# Fitting a minibinder to an Aquibium antidote protein

The surface this binder covers is mostly helical, with a patch of leucine, isoleucine and alanine bordered by arginines. It belongs to an addiction module antidote protein from Aquibium. None of these binders has been made or assayed, so all structures and binding effects are computed predictions.

Target sequence: MPARAEAAASAERKTGEPGHARLLARAFADGSTGEIAHALGIIARARGMTEVARRSGLAREALYRTLSREGDPKLSTLLRVTQALDIRLDVEIGEGGKTGSGLGRIR

Starting binder, 92 residues: SPYVYYLDPEGDEPMHILAYDKDGDYEGFEDRSDLKDFLEVLPEEIKYIILKDGDRAYVAYVEGDELKIEEISEEEVPEYAENALILELKAQ

Computed backbone of the complex, before any changes:
Amino acid sequence: MPARAEAAASAERKTGEPGHARLLARAFADGSTGEIAHALGIIARARGMTEVARRSGLAREALYRTLSREGDPKLSTLLRVTQALDIRLDVEIGEGGKTGSGLGRIR
Amino acid sequence: SPYVYYLDPEGDEPMHILAYDKDGDYEGFEDRSDLKDFLEVLPEEIKYIILKDGDRAYVAYVEGDELKIEEISEEEVPEYAENALILELKAQ
């Protein structure tokens, strides 16, 4: 089965989900609300803002404004958007000196 | 609001691209990192963005972790189309 295992490893370069995780991880590491909002805006545009608006129950215009570097989305907005994007946010509690999964919020 | 677009395939300067898809959704890109990030979060089968400006066209893609933008002819557009998101540049 070695040839199929190599093809499967090659297929891991599929876009979408890994790109979402990398972009969001980068934004959260920066820690600014604007960069997090902007990252979600990029992902939402890639999915289609009309569809994100429909699934989140938010107006398209509000999404464009709120998911920008100048935006400051409410927590409820962030949760509705991430749910509409099929993004699951996980939490890791930092305990200095102990190694956690380190990848729990990237899915 | 004013539309400004600036395409410099070899430049390091910021680019401003205001574009709309076929459904009229806004896909504005204020700099190269925005466009690069957008390309990296598109579905796997979409490897290119075609930016159309009247009878001129450009293809944007990521190669070797760098954003590339090249002018292409209308005859070349079909070579990318099955794997591309097509956006139309608009001016006000």
């Amino acid at each position: 089965m070695p040839a199929r295992a190599e093809a499967a490893a090659s297929a891991e370069r599929k876009t979408g989900e890994p790109g979402h995780a990398r972009l969001l991880a980068r934004a959260f590491a920066d820690g600014s609300t604007g960069e997090i909002a902007h990252a979600l805006g990029i992902i939402a545009r890639a999915r289609g803002m009309t569809e994100v608006a429909r699934r989140s129950g938010l107006a398209r215009e509000a999404l464009y404004r709120t998911l920008s570097r100048e935006g400051d989305p409410k927590l409820s907005t962030l949760l509705r958007v991430t749910q509409a994007l099929d993004i699951r946010l996980d939490v890791e509690i930092g305990e200095g000196g102990k190694t956690g999964s380190g990848l729990g919020r990237i899915r | 609001s004013p539309y400004v677009y600036y395409l410099d395939p070899e430049g390091d300067e910021p680019m401003h691209i205001l574009a709309y898809d076929k459904d009229g959704d806004y896909e504005g890109f204020e700099d190269r990192s925005d466009l690069k990030d957008f390309l990296e979060v598109l579905p796997e089968e979409i490897k290119y963005i075609i930016l159309k400006d009247g009878d001129r066209a450009y293809v944007a893609y990521v190669e070797g972790d760098e954003l590339k933008i090249e002018e292409i002819s209308e005859e070349e557009v079909p070579e990318y189309a099955e794997n591309a998101l097509i956006l139309e540049l608009k001016a006000q």

At the outset, the binder's second helix lays F38 and V41 on the patch, which includes target L23, I42, I43 and A46. Binder D25 and Y26 reach from a loop to target T50, R60 and Y64. Each variant is compared with the parent sequence, the best design up to that point. Replacements are always in the binder.

## The second helix and its surroundings

What does E40→M do?

Prediction: The variant is about as good a predicted binder as the parent sequence, which stays. Binder E40 only grazes target G19. In a shifted pose, methionine brushes more of the target, including R22 and L23, but settles against none of it. New contacts near the target's N-terminus bring no net gain.

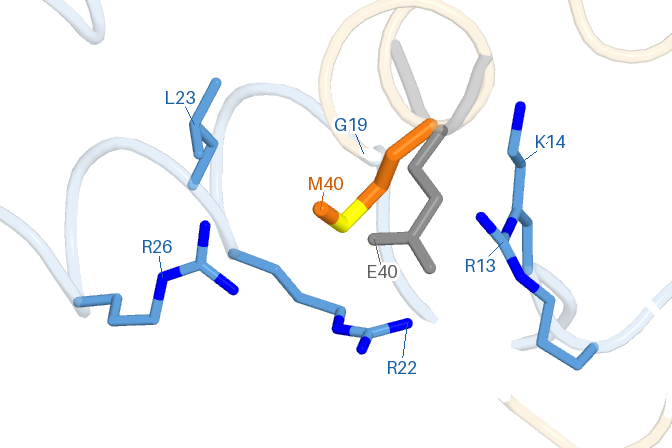
E40→M near target G19, R22 and L23, with the old side chain gray, the new one orange and the target's residues blue. Here and below, any dashes link polar atoms that lie close in one sampled model; the text counts only contacts that most of the models share.

How do Y26→K, P43→I and E45→I fare together?

Prediction: They give a poorer predicted binder, with no reliable pose. Binder Y26 rests against target Y64 in the parent sequence, whereas binder P43 and E45 hardly engage the target. Losing the aromatic ring may matter, but so may reshaping the loop after the helix.

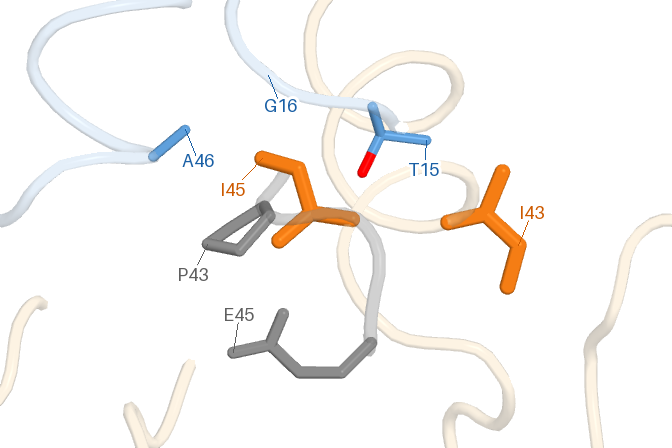
P43→I and E45→I beside target T15, G16 and A46.

What about K47→N with L85→K?

Prediction: This is a better predicted binder, and it becomes the parent sequence. Neither position touches the target steadily, before or after. The pose shifts and binder V41 leaves target G19, but the contacts do not explain the gain.

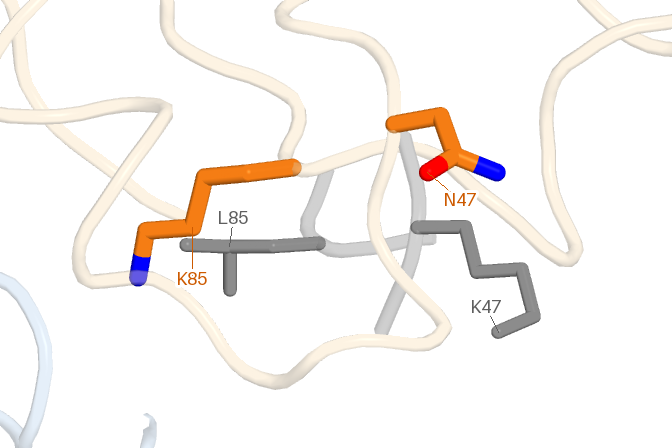
K47→N and L85→K, with no target residue close enough to draw.

What happens with L42→Y, just past the helix?

Prediction: The result is a poorer predicted binder. Both side chains lie against target A46. Elsewhere, binder E40 gains a salt bridge to target R26, while binder E27 loses its packing on target R45. The larger ring may nudge the binder into a less favorable fit.

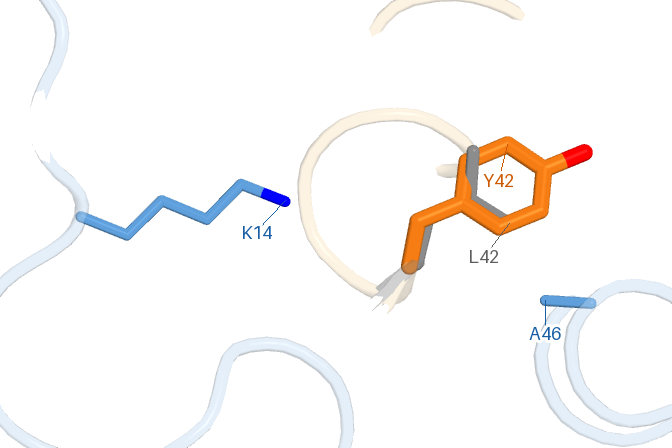
L42→Y beside target K14 and A46.

## The loops on either side

How does the binder respond to D25→F, Y26→W and L42→W?

Prediction: It becomes a much poorer predicted binder and has no dependable placement. In the parent sequence, binder D25 hydrogen-bonds to target M49 and T50 and forms a salt bridge with target R60. Phenylalanine's side chain can do neither. The tryptophans also add bulk beside target Y64 and A46, so the cause may be shared.

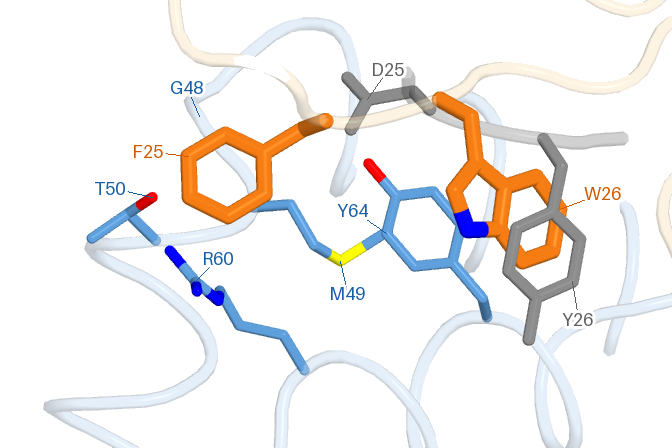
D25→F and Y26→W near target M49, T50, R60 and Y64.

What follows from L42→I and E45→D?

Prediction: A poorer predicted binder emerges, its pose uncertain. Binder L42 normally meets target A46, and binder E45 has no steady partner. Both replacements look conservative, but isoleucine branches nearer the backbone and aspartate is shorter, so either could alter the loop's shape.

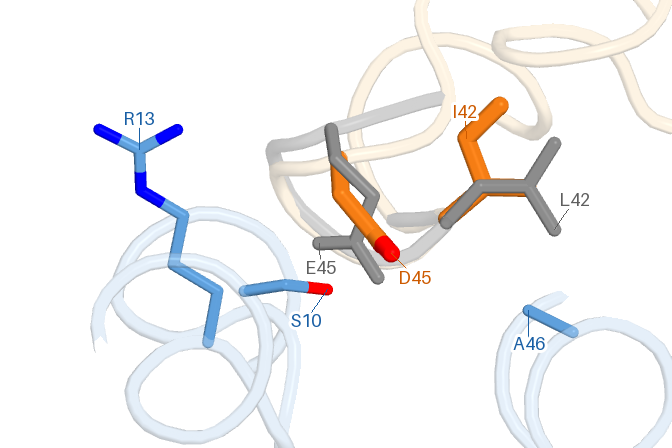
L42→I and E45→D near target S10, R13 and A46.

Where do E27→D, D34→S and E45→K leave the design?

Prediction: Predicted binding is essentially unchanged, and the parent sequence stands. The shorter binder D27 gives up the salt bridge to target R45 and barely reaches it. Binder S34 keeps the hydrogen bond to target H38 but loses the bridge to target R69, which binder D31 picks up. Binder K45 makes no steady contact. Neighboring acids can apparently cover for one another.

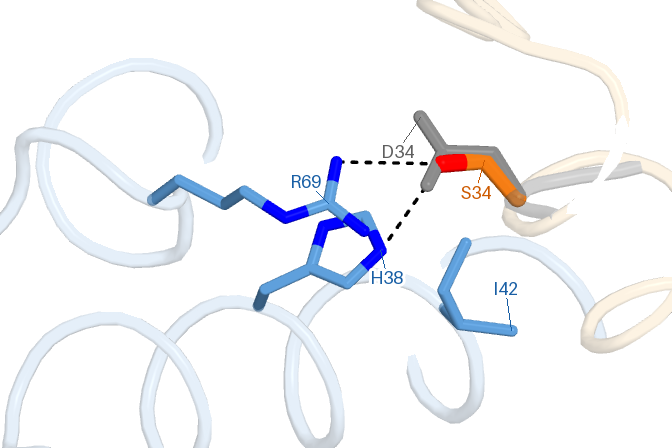
D34→S near target H38, I42 and R69.

## The helix face and the adjacent strand

What is the effect of Y26→F, E30→D and V41→E?

Prediction: The combination is a far poorer predicted binder, without a trustworthy pose. Binder V41 nestles among target H20, L23, I42 and I43, where burying a charge should be costly. That makes it the likeliest cause, though it is not isolated. Binder Y26 bonds to target Y64 through backbone, which phenylalanine could preserve, and position 30 remains acidic near target E70.

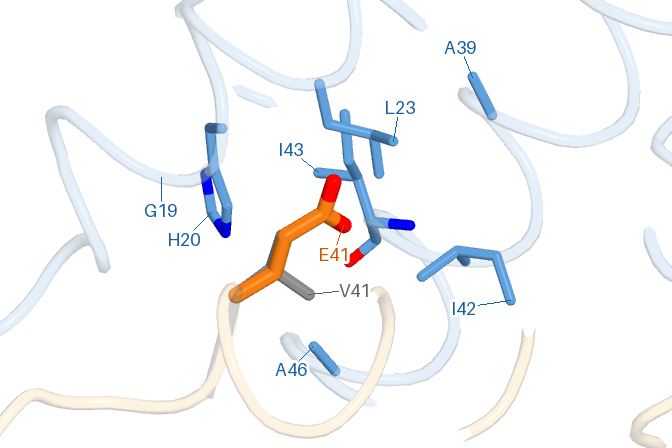
V41→E among target H20, L23, I42 and I43.

What comes of E40→P with E45→V?

Prediction: This pair makes a much poorer predicted binder, with no settled pose. Binder E40 now forms a salt bridge with target R22, while binder E45 has no stable contact. Since methionine was tolerated at position 40 earlier, proline's disruption of the helix is a more plausible culprit than the lost charge. Valine may contribute too.

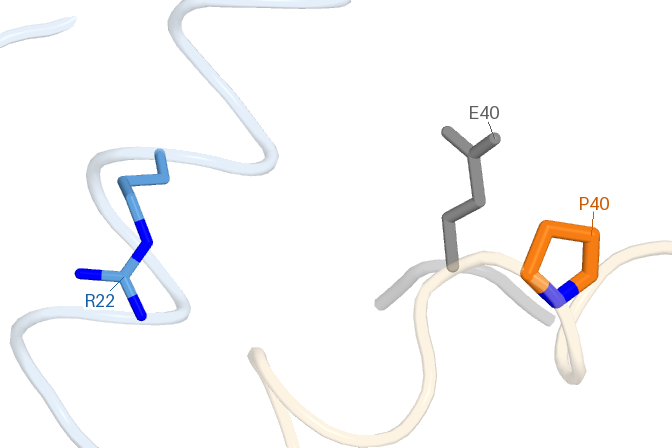
E40→P next to target R22.

How do F38→E, L42→Y and E45→Q combine?

Prediction: They yield a far poorer predicted binder that cannot be placed with confidence. Binder F38 lies against target R45 and A46. Glutamate might pair with the arginine, but cannot supply the ring's broad nonpolar face. L42→Y was already unfavorable alone, and position 45 offers no steady contact to lose.

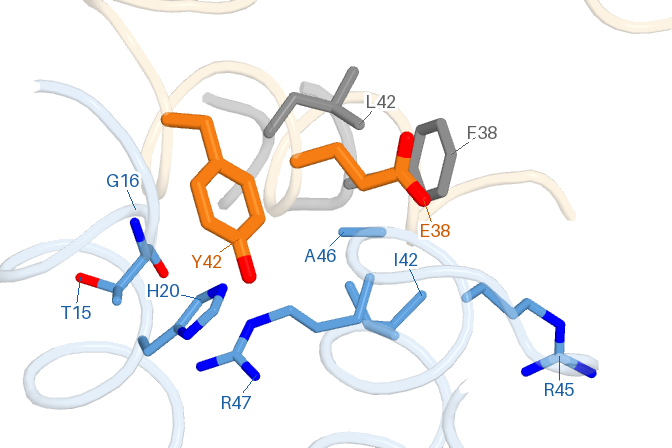
F38→E and L42→Y near target I42, R45 and A46.

What if the binder carries D25→I and D37→F?

Prediction: It is a markedly poorer predicted binder, and its pose is unresolved. Binder D25 pairs with target R60 and hydrogen-bonds to target T50, while binder D37 pairs with target R26 and touches target L23. Nonpolar replacements probably leave those polar groups without partners.

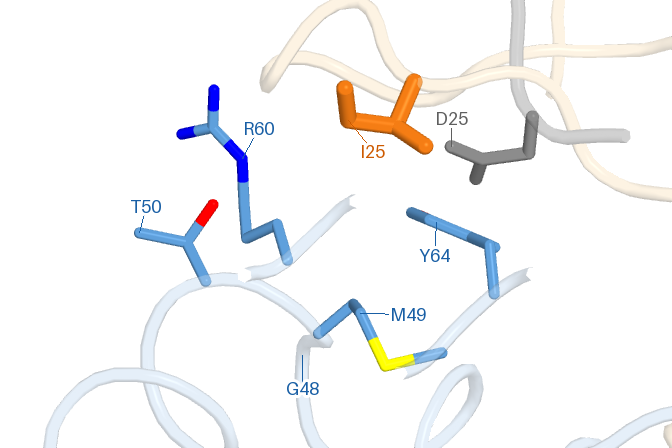
D25→I near target M49, T50 and R60.

And E27→V on its own?

Prediction: The variant is a far better predicted binder and takes over as the parent sequence. Valine gives up the salt bridge to target R45 but still packs against it. Binder K85 gains a hydrogen bond to the backbone of target A46, although binder D25 and V41 each lose a contact. Valine favors strands and can rest on arginine's hydrocarbon stem, which may explain the gain. Aspartate here, in a mixed variant, kept neither the bridge nor the packing.

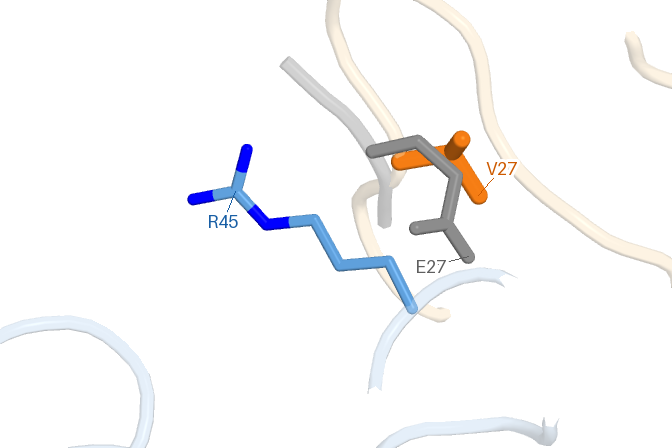
E27→V beside target R45.

What do D21→N, F38→Y and V41→M bring?

Prediction: Together they make a much poorer predicted binder, lacking a credible pose. Binder D21 only skims target G48, but binder F38 and V41 fill the patch around target L23, I42, I43 and A46. An added hydroxyl or a longer chain may not fit there, though neither is tried alone.

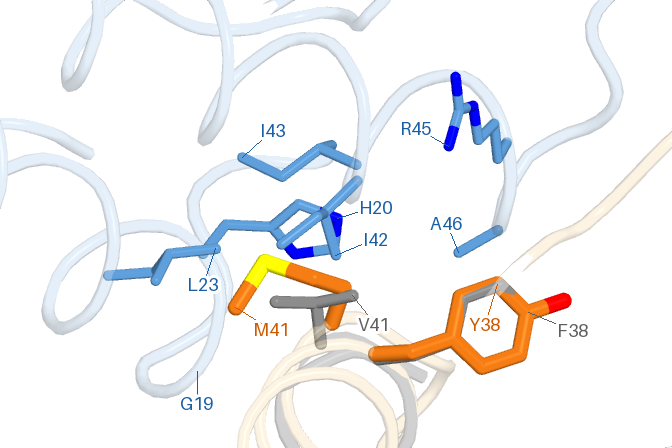
F38→Y and V41→M against target L23, I42, I43, R45 and A46.

## The ends of the helix

How does G28→M with L42→Q turn out?

Prediction: It is a poorer predicted binder. Binder G28's backbone hydrogen bond to target R45 disappears, and binder Q42 only grazes target K14 and A46. Despite new backbone bonds elsewhere, binder F38 loses target I42 and binder K85 loses target A46, suggesting a looser fit over the patch.

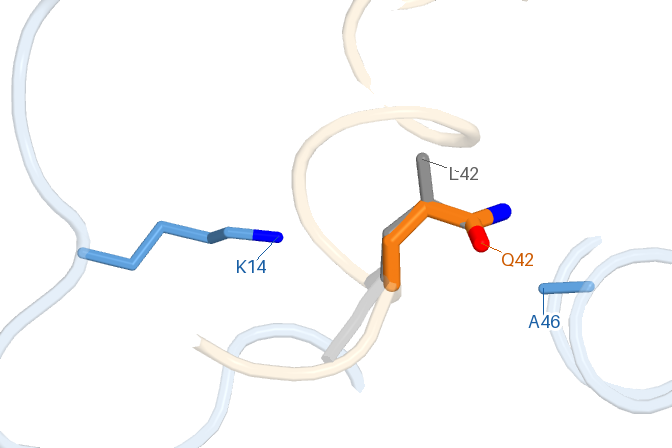
L42→Q near target K14 and A46.

What changes with L42→K and E44→D?

Prediction: This variant is a far poorer predicted binder. Light contacts from binder L42 to target A46 and from binder E44 to target E17 both vanish. Such small losses do not explain so large a drop.

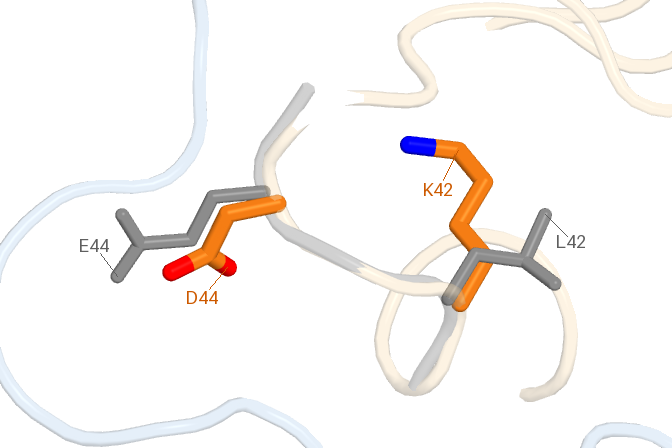
L42→K and E44→D, with no target residue within drawing range.

What results from S33→Q, D34→E and K52→I?

Prediction: A much better predicted binder results, and the replacements are kept. Binder E34 retains the hydrogen bond to target H38, packs against target H38 and I42, and forms a salt bridge with target R45. Binder V41 regains target I42, while binder D25 loses its packing on target T50 and binder G28 its bond to target R45. Glutamate's extra reach is an appealing explanation. Binder positions 33 and 52 make no steady contact, but could help indirectly.

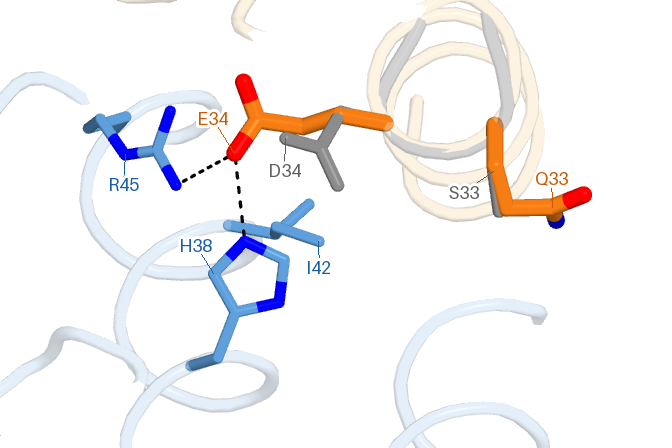
S33→Q and D34→E near target H38, I42 and R45.

## What the target asks of a binder

The best design carries E27→V, S33→Q, D34→E, K47→N, K52→I and L85→K. It is a far better predicted binder than the starting design, with a confidently modelled interface.

Final sequence: SPYVYYLDPEGDEPMHILAYDKDGDYVGFEDRQELKDFLEVLPEEINYIILIDGDRAYVAYVEGDELKIEEISEEEVPEYAENAKILELKAQ

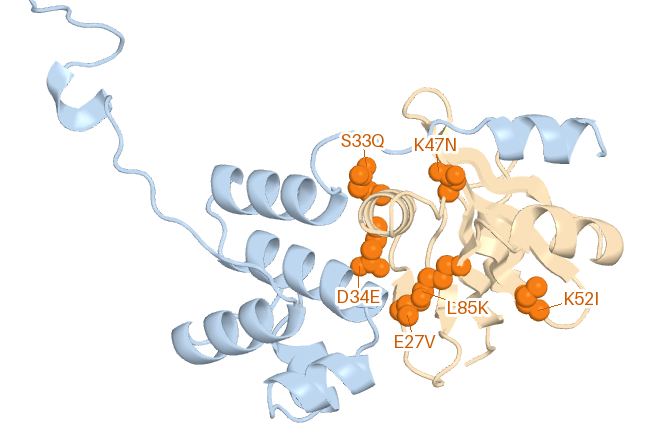
The final complex, with the target pale blue, the binder pale orange and the side chains that differ from the start as orange spheres.

The predictions favor a nonpolar center, with binder F38 and V41 covering target L23, I42, I43 and A46. Around it they favor acids facing arginines: binder D25 at target R60, E34 at target R45, E40 at target R22 and R26, and E30 at target R69. Binder D37 lies against target L23, and binder Y26 against target Y64. Charge pairing is not always preferred: at binder position 27, valine packed against target R45 does better than glutamate.

The predictions argue against charge or extra bulk at binder positions 38 and 41, nonpolar residues at 25 and 37, and proline at 40, though these lessons all come from combined replacements. They also favor keeping binder L42, since every variant that changes it is a poorer predicted binder.